# Substitutions in an antibody Fv modeled against a LAMTOR5-like protein

The target is ragulator complex protein LAMTOR5-like from Comatulida, possibly a single domain of it.

Target sequence: MEGELDIQLDKTMNAPGVTGVICTDQQGLCLGVKGESLSQSAGLVTGLAQQAALLSSDGSKVPVVCLEYEKGNILIKSEKGVSMAVRKVKL

Starting Fv, numbered sequentially along each chain: VH: EVQLVQSGAEVKKPGESLKISCKGSGYTFTDSYIGWVRQMPGKGLEWMGVINVRYGVTRYSPSFQGQVTISADKSISTAYLQWSSLKASDTAMYYCAREPINYYPYNQYSGMDVWGKGTTVTVSS VL: QSVLTQPPSASGTPGQRVTISCSGSSSNIGLNGGYWYQQLPGTAPKLFIYRGNKRASGVPDRFSGSKSGTSASLAISGLRSEDEADYYCAARDIFSARDVFGTGTKVTVL

Computed backbone of the complex, before any changes:
């Protein structure tokens, strides 16, 4: 499990424009972080995912949260009790 | 039956180390958090911290950060609370409690639904 | 560590309704609702109410939870002598990933 998570974080970091990635659990604990520090944001990542899930009518799916900035974005995706936030820059 | 079995009462002197245990049974231990709660004699409940058993990741209350270590050995379904140097003010009842991880639907956390009976720790000179 | 505030005691006669308040914050009770634990004398706490208003398995329906803004409330209708215990609210701060307990309320049945 731990090794699989680390492999997934490395693959995500290799994608174009990705400058940082963090993975958190349902309590907001940081399970892993790579690249530009998002470690101070673990609780925020989980909190945003949890609040976004309240917009889902059936509660079974957590929407992908996209925070758009002039210079790039942060995407938060959740699955099976784990949330992953990916920071990307444009260009 | 889901149970948490805690280690027996401890009588210690200031400065000694201590590691108390909390063994889970009747469920998949790695699909849970184990929290630790202190109750000083005649006082209320204090949340000390938690471990995500699957990943071994911990979070502490600011009051207990650096004062104790929470750990787990998932091969024997056991969580631990550990002091490197006990103080008389550590005299208390210590509970472990389970929070199950619910993978579906998201945000279906049920609270600390199973508690151990507690471990009494007495620290006196 | 922040603390949820509860009255130190509450009392009633058998059959009465007793309510216990719990003051929290927008980031804990306001977002997640409160949790309630019963602690009978000499025993471990037991989860009674979670996520504001849901009863744990085996908890009588005369126990109910609610929230209003940043405060939670536990109500015991039809008070019985076996309800005499300490009651603790609790909350999870969604952003700090920490739990906190209330100061506790001793319920006495007169």
């Amino acid at each position: 499990m731990e090794g699989e998570l680390d492999i997934q974080l490395d693959k995500t970091m290799n994608a174009p424009g990705v400058t940082g990635v963090i993975c958190t659990d349902q309590q907001g604990l940081c399970l892993g972080v790579k690249g530009e520090s998002l470690s101070q944001s673990a609780g925020l990542v989980t909190g945003l995912a949890q609040q976004a899930a309240l917009l889902s009518s059936d509660g079974s799916k957590v929407p992908v949260v996209c925070l758009e900035y002039e210079k790039g974005n942060i995407l938060i995706k959740s699955e099976k009790g784990v949330s992953m936030a990916v920071r990307k820059v444009k260009l | 039956e889901v149970q948490l079995v805690q280690s027996g009462a401890e009588v210690k002197k200031p400065g000694e180390s201590l590691k108390i245990s909390c063994k889970g049974s009747g469920y998949t231990f790695t699909d849970s958090y184990i929290g630790w709660v202190r109750q000083m004699p005649g006082k209320g409940l204090e949340w000390m911290g938690v471990i995500n058993v699957r990943y071994g990741v911990t979070r502490y209350s600011p009051s207990f950060q650096g004062q104790v270590t929470i750990s787990a050995d998932k091969s024997i379904s056991t969580a631990y609370l550990q002091w490197s140097s006990l103080k008389a003010s550590d005299t208390a009842m210590y509970y472990c409690a389970r929070e199950p991880i619910n993978y579906y639907p998201y945000n279906q956390y049920s609270g600390m639904d199973v508690w151990g009976k507690g471990t009494t720790v007495t620290v006196s000179s | 560590q922040s603390v949820l505030t509860q009255p130190p005691s509450a009392s009633g006669t058998p059959g009465q309704r007793v309510t216990i308040s719990c003051s929290g914050s927008s980031s804990n009770i306001g977002l997640n609702g409160g949790y309630w634990y019963q602690q009978l004398p000499g025993t471990a706490p037991k989860l009674f109410i979670y996520r504001g208003n849901k009863r744990a398995s085996g908890v009588p329906d005369r126990f109910s939870g609610s929230k209003s803004g940043t405060s939670a409330s536990l109500a015991i209708s039809g008070l019985r002598s076996e309800d005499e215990a300490d009651y603790y609210c609790a909350a999870r701060d969604i952003f700090s990933a920490r739990d906190v307990f209330g100061t506790g309320t001793k319920v006495t049945v007169l």

All structures here are models, so every effect on binding is a prediction rather than a measurement.

## Trial 1

Heavy-chain N102S and S110K, both in CDR-H3, make a better predicted binder and become the current lead. Ser102 keeps the backbone hydrogen bond that Asn102 makes to target Gln26, while position 110 has no stable contact before or after. Heavy-chain Tyr33 and Pro100 gain hydrogen bonds to Gln26, although light-chain Ile94 loses target Gly47. A closer fit around Gln26 may explain the gain, but neither substitution can be credited alone.

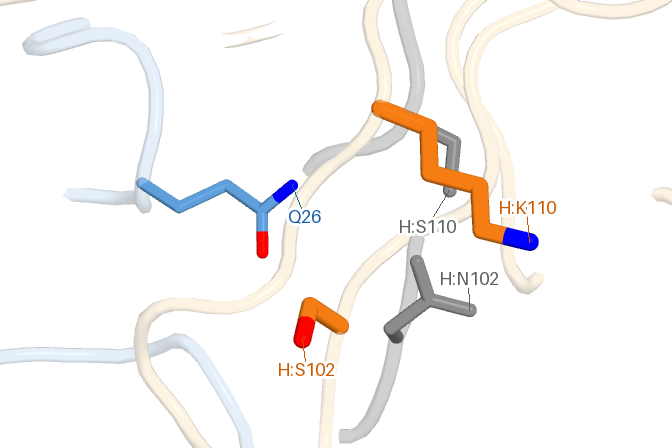
Heavy-chain N102S and S110K with target Gln26, showing old side chains in gray, new ones in orange and target residues in blue. The close-ups each come from a single predicted structure, whose polar contacts are dashed; a bond that most other predictions lack is treated as absent in the text.

## Trial 2

Heavy-chain N107R with light-chain R92H is computed to be favorable, and both are carried forward. Position 107 forms no lasting target contact in either form. In CDR-L3, His92 rests against target Gln27 as the arginine does, and adds a hydrogen bond to its backbone. The compact imidazole may suit this polar loop better than a long, flexible side chain.

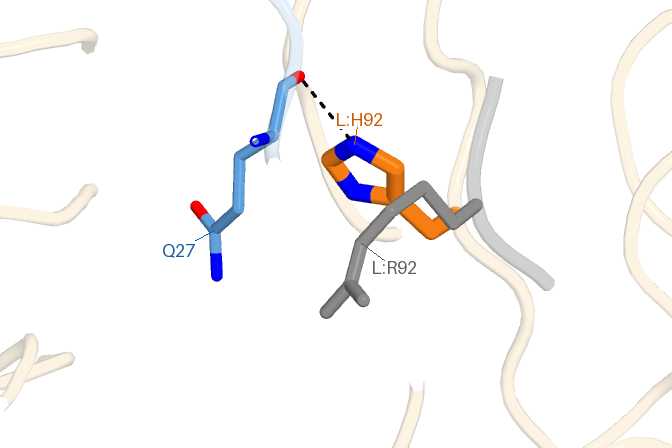
Light-chain R92H beside target Gln27.

## Trial 3

Heavy-chain Y55G and V57S rank far lower than the current lead, and both are discarded. In the lead, these CDR-H2 residues cover a hydrophobic patch on the target: Tyr55 meets Leu5 and Leu31, and Val57 meets Leu29 and Leu31. Gly55 holds no contact, Ser57 lies against target Ile7, and the antibody adopts a different pose. Removing so much nonpolar surface probably costs it an anchor.

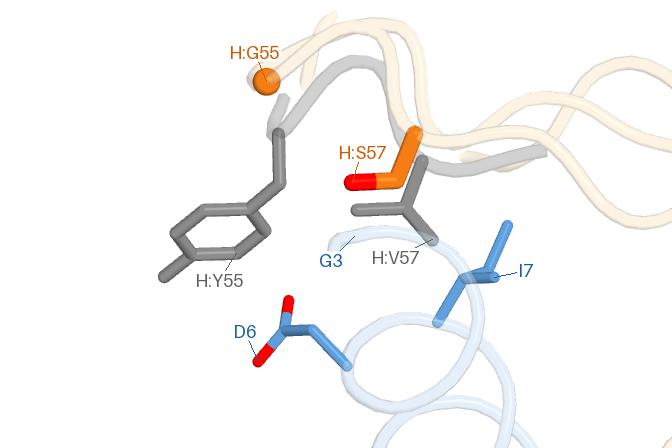
Heavy-chain V57S and Y55G near target Gly3, Asp6 and Ile7, with the old binder superimposed on the new pose.

## Trial 4

Heavy-chain Y33F with light-chain A97L is predicted to be severely damaging, so the lead stands. The variant cannot be placed reliably on the target. In the lead, Tyr33 of CDR-H1 hydrogen-bonds to target Asp25 and lies along Asp25, Gln26 and Gln27, while Ala97 of CDR-L3 fits against Gly28 and Leu29. Phenylalanine lacks the hydroxyl for that bond, and leucine may crowd the loop. Either could be responsible.

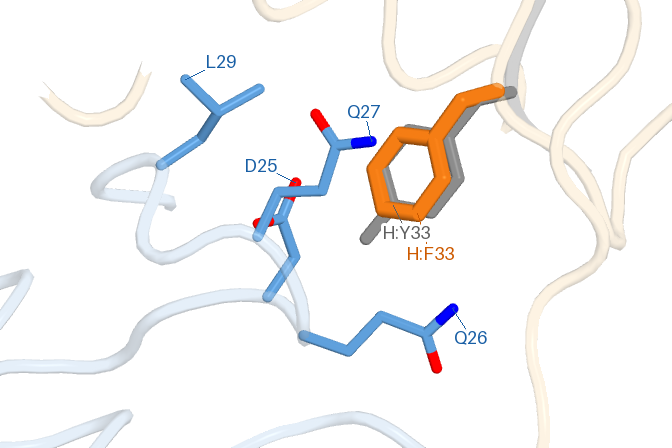
Heavy-chain Y33F with target Asp25, Gln26, Gln27 and Leu29.

## Trial 5

Heavy-chain N52L and light-chain A97Y give a much poorer predicted binder and are dropped. Again, no trustworthy pose emerges. Leucine cannot replace the hydrogen bond from Asn52 of CDR-H2 to target Asp25, and tyrosine adds a large ring where alanine meets Gly28 and Leu29. Both enlargements at position 97 are consistent with limited room, though each accompanies the removal of a bond to Asp25.

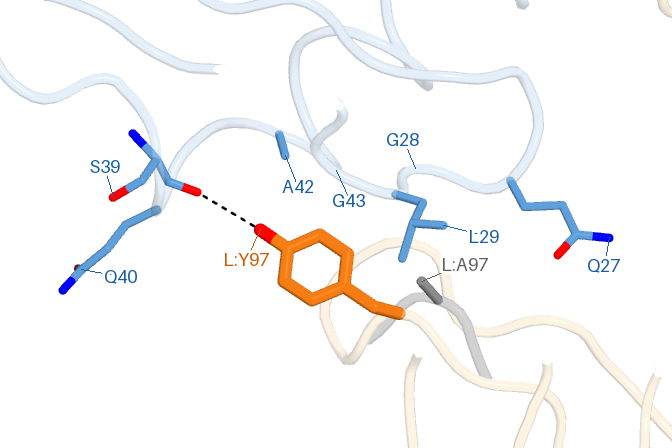
Light-chain A97Y near target Gln27, Gly28, Leu29 and Gly43.

## Trial 6

Heavy-chain N52P plus S102T is computed to be strongly unfavorable, leaving the lead unchanged. Pro52 touches target Leu29 but gives up the hydrogen bond to Asp25, and heavy-chain Val57 loses target Leu31. Thr102 retains the backbone bond to target Gln26, and heavy-chain Tyr109 gains one to Gln27. Both replacements of Asn52 lack its amide, suggesting that the target's aspartate needs this polar partner.

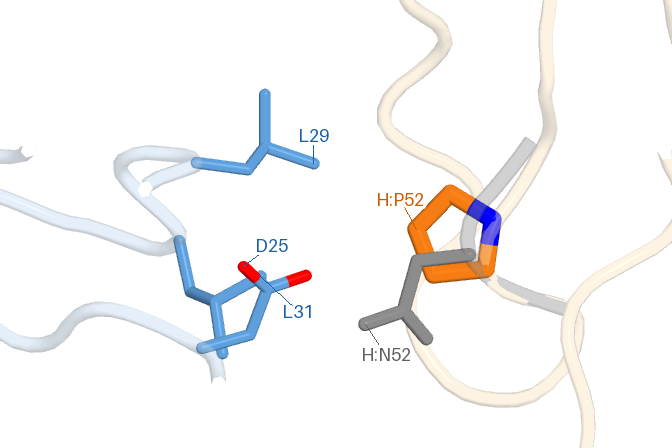
Heavy-chain N52P with target Asp25, Leu29 and Leu31.

## Trial 7

Heavy-chain Y103F together with light-chain I94V is predicted to be advantageous, and this design becomes the current lead. Phe103 in CDR-H3 stays against target Lys80, so that contact does not appear to need the hydroxyl. In CDR-L3, Ile94 touches target Gln27, Gly28 and Thr46, whereas the shorter Val94 keeps only Thr46, on a helix. The contacts do not explain the improvement.

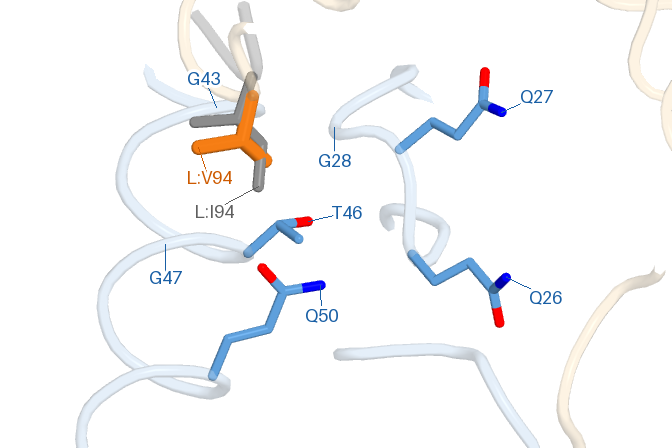
Light-chain I94V near target Gln27, Gly28, Thr46 and Gln50.

## Trial 8

With heavy-chain R54L and R59Y, the design ranks much lower, and neither CDR-H2 substitution is kept. Arg54 only grazes target Glu2, and Leu54 settles against Met1 instead. Tyr59 preserves the arginine's contact with target Leu29, while light-chain Val94 picks up Gln27. Removing positive charge near the target's acidic residues could matter, but the contacts offer no clear cause.

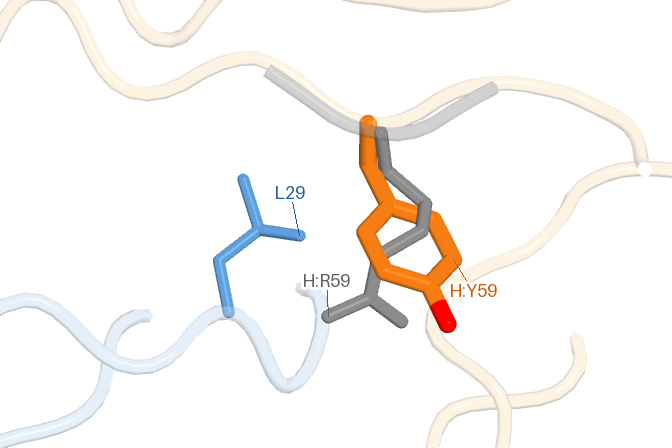
Heavy-chain R59Y beside target Leu29.

## Trial 9

Heavy-chain S102Y and light-chain H92A yield a far poorer predicted binder, and the lead stays. Tyr102 still makes the backbone bond to target Gln26, like every residue tried there. Ala92, however, loses both the packing and the hydrogen bond that histidine provides at target Gln27, although light-chain Val94 now touches that residue. Losing the histidine is a plausible cause, but the added bulk at 102 may contribute.

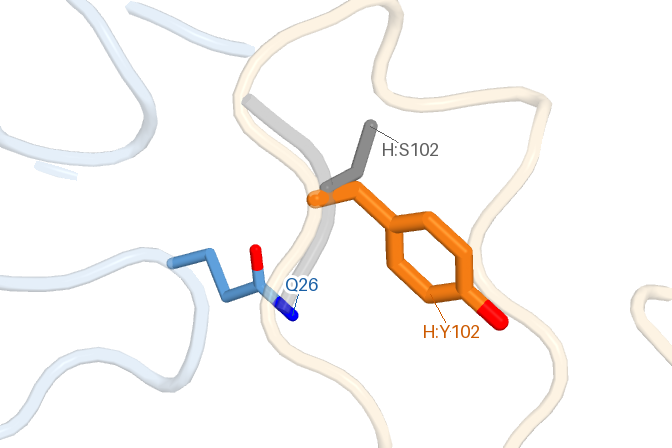
Heavy-chain S102Y beside target Gln26.

## Trial 10

Heavy-chain I101N with light-chain V94Y is computed to be highly unfavorable and is set aside. Position 101 only brushes target Gln26 either way. Tyr94 keeps target Thr46 and adds packing and a hydrogen bond at Gln50, while heavy-chain Arg107 reaches Gly59. Yet heavy-chain Tyr55 loses target Leu5, light-chain Phe95 loses Gly43, and light-chain Ala97 loses Leu29. The large ring may win its local bond by displacing the wider interface.

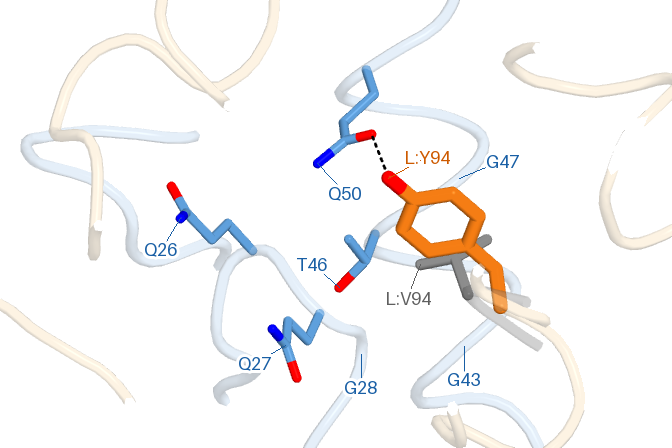
Light-chain V94Y near target Gly43, Thr46, Gly47 and Gln50.

## Trial 11

Heavy-chain P105G and Y106W are predicted to be tolerated, ranking about level with the current lead, which is retained. Pro105 in CDR-H3 rests on target Val62, whereas Gly105 only skims Gly59 and Ser60. Tyr106 has no persistent contact in the lead, but Trp106 reaches target Ala53, and heavy-chain Arg54 forms a salt bridge with Glu2. These gains may offset the lost proline contact.

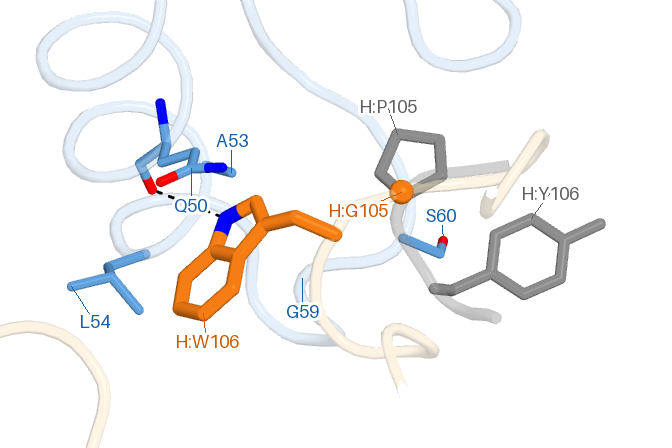
Heavy-chain Y106W and P105G near target Gln50, Ala53, Gly59 and Ser60, with the old binder superimposed on the new pose.

## Trial 12

Heavy-chain R54N and light-chain L31I rank lower and are not adopted. Like the earlier leucine, Asn54 trades a faint contact with target Glu2 for packing against Met1. In CDR-L1, position 31 remains at the fringe of target Gln51. Both replacements of Arg54 remove a positive charge near Glu2, a possible but unproven reason for the decline.

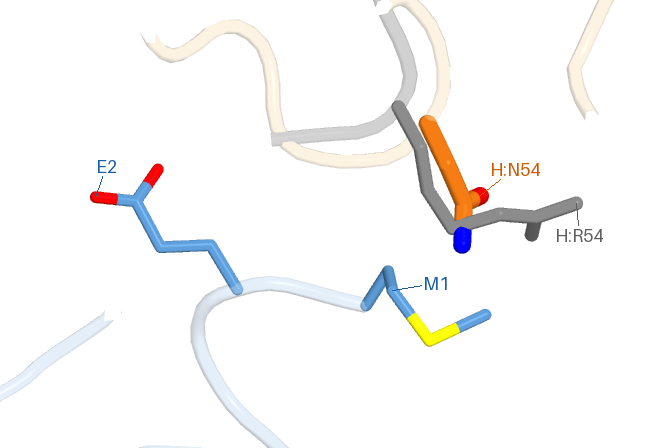
Heavy-chain R54N with target Met1 and Glu2.

## Trial 13

Heavy-chain Y55V plus light-chain L31P is predicted to be very damaging, so both are discarded. Tyr55 spans target Glu2, Leu5 and Leu31, but valine makes only glancing contact with Met1, Glu2 and Leu31. Light-chain Pro31 stays marginal to target Gln51, and heavy-chain Tyr106 gains Gln50. Together with the glycine variant, this suggests that position 55 needs size and reach as well as hydrophobicity.

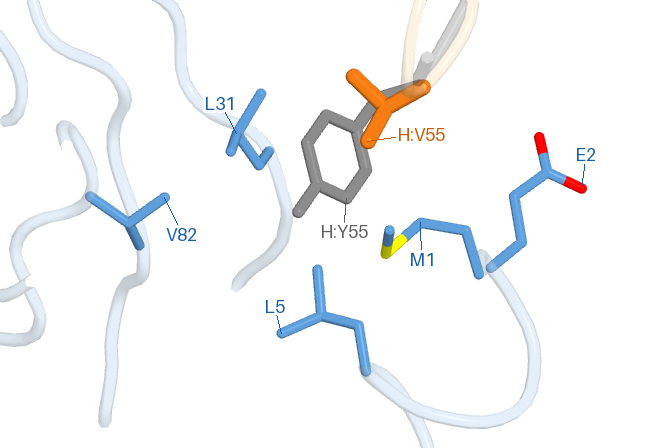
Heavy-chain Y55V with target Met1, Glu2, Leu5, Leu31 and Val82.

## Trial 14

Heavy-chain V57L and P105T make a much poorer predicted binder, and the lead holds. Leu57 shifts from target Leu29 to Leu31, while Thr105 leaves Val62 and only grazes Gly59 and Lys61. New backbone hydrogen bonds, from heavy-chain Ser102 to target Gly81 and light-chain Leu31 to target Gln51, do not compensate. Since the Gly105 variant also loses Val62 without a net penalty, that loss alone may not explain the drop.

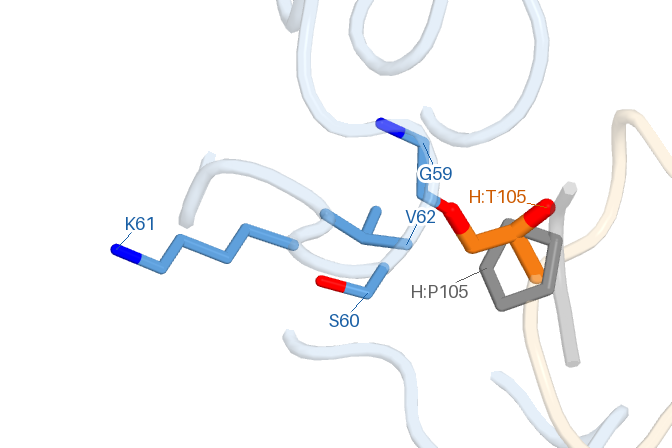
Heavy-chain P105T with target Gly59, Ser60, Lys61 and Val62.

## Trial 15

Heavy-chain Y33D with V57I is computed to be strongly unfavorable and is not kept. No dependable pose is found. Aspartate removes the ring that lies along target Asp25 to Gln27 and would put a negative charge near Asp25. Isoleucine enlarges the side chain facing target Leu29. As with phenylalanine at 33, the missing phenolic hydroxyl may matter, but the partner substitution prevents a firm assignment.

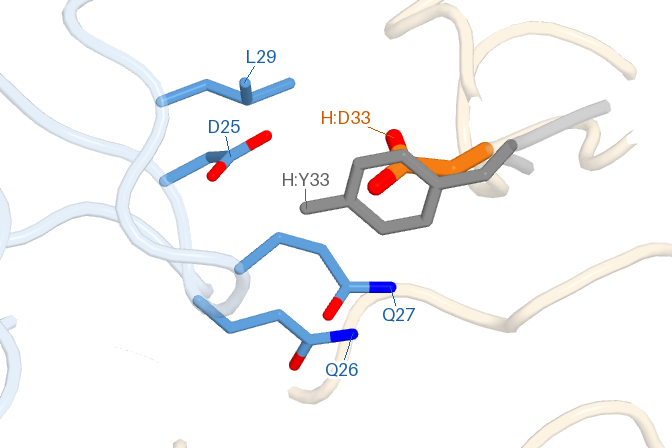
Heavy-chain Y33D with target Asp25, Gln26, Gln27 and Leu29.

## The overall best design

The design from trial 7 ranks highest, a far better predicted binder than the start, with a confidently modeled interface. It carries heavy-chain N102S, Y103F, N107R and S110K, and light-chain R92H and I94V.

Final sequence: VH: EVQLVQSGAEVKKPGESLKISCKGSGYTFTDSYIGWVRQMPGKGLEWMGVINVRYGVTRYSPSFQGQVTISADKSISTAYLQWSSLKASDTAMYYCAREPISFYPYRQYKGMDVWGKGTTVTVSS VL: QSVLTQPPSASGTPGQRVTISCSGSSSNIGLNGGYWYQQLPGTAPKLFIYRGNKRASGVPDRFSGSKSGTSASLAISGLRSEDEADYYCAAHDVFSARDVFGTGTKVTVL

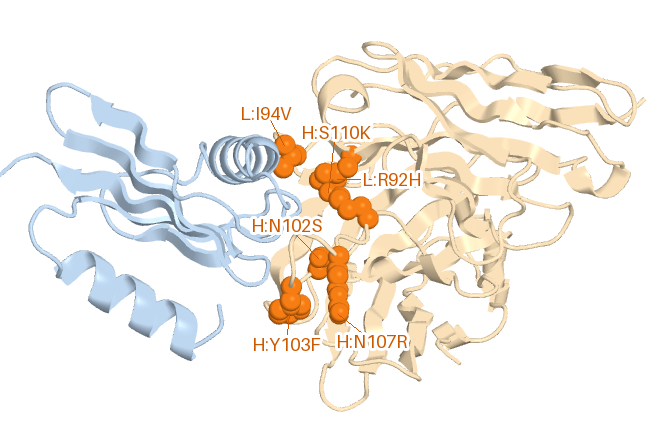
The whole final complex, with the target in pale blue, the binder in pale orange and side chains that differ from the start as orange spheres.

## What this target wants from a binder

Every substitution is tested in a pair, so these preferences are inferences. The predictions favor hydrogen-bonding partners around the target's Asp25 to Gln27 loop: heavy-chain Tyr33 and Asn52 for Asp25, the backbone of heavy-chain Ser102 for Gln26, and heavy-chain Glu99 and light-chain His92 for Gln27.

Around this polar center, they favor well-fitted packing. On the heavy chain, that means a large aromatic at 55 for target Leu5 and Leu31, Val57 and Arg59 against Leu29, and an aromatic at 103 against Lys80. On the light chain, it means compact Val94 at target Thr46, Phe95 over Gly43 and Leu44, and small Ala97 against Gly28 and Leu29.

The predictions argue against removing the partners of Asp25, shrinking heavy-chain Tyr55 or light-chain His92, replacing heavy-chain Val57 or the arginines at 54 and 59, and adding bulk at light-chain 94 or 97. They favor preserving the fit around the central loop over adding contacts at the edge.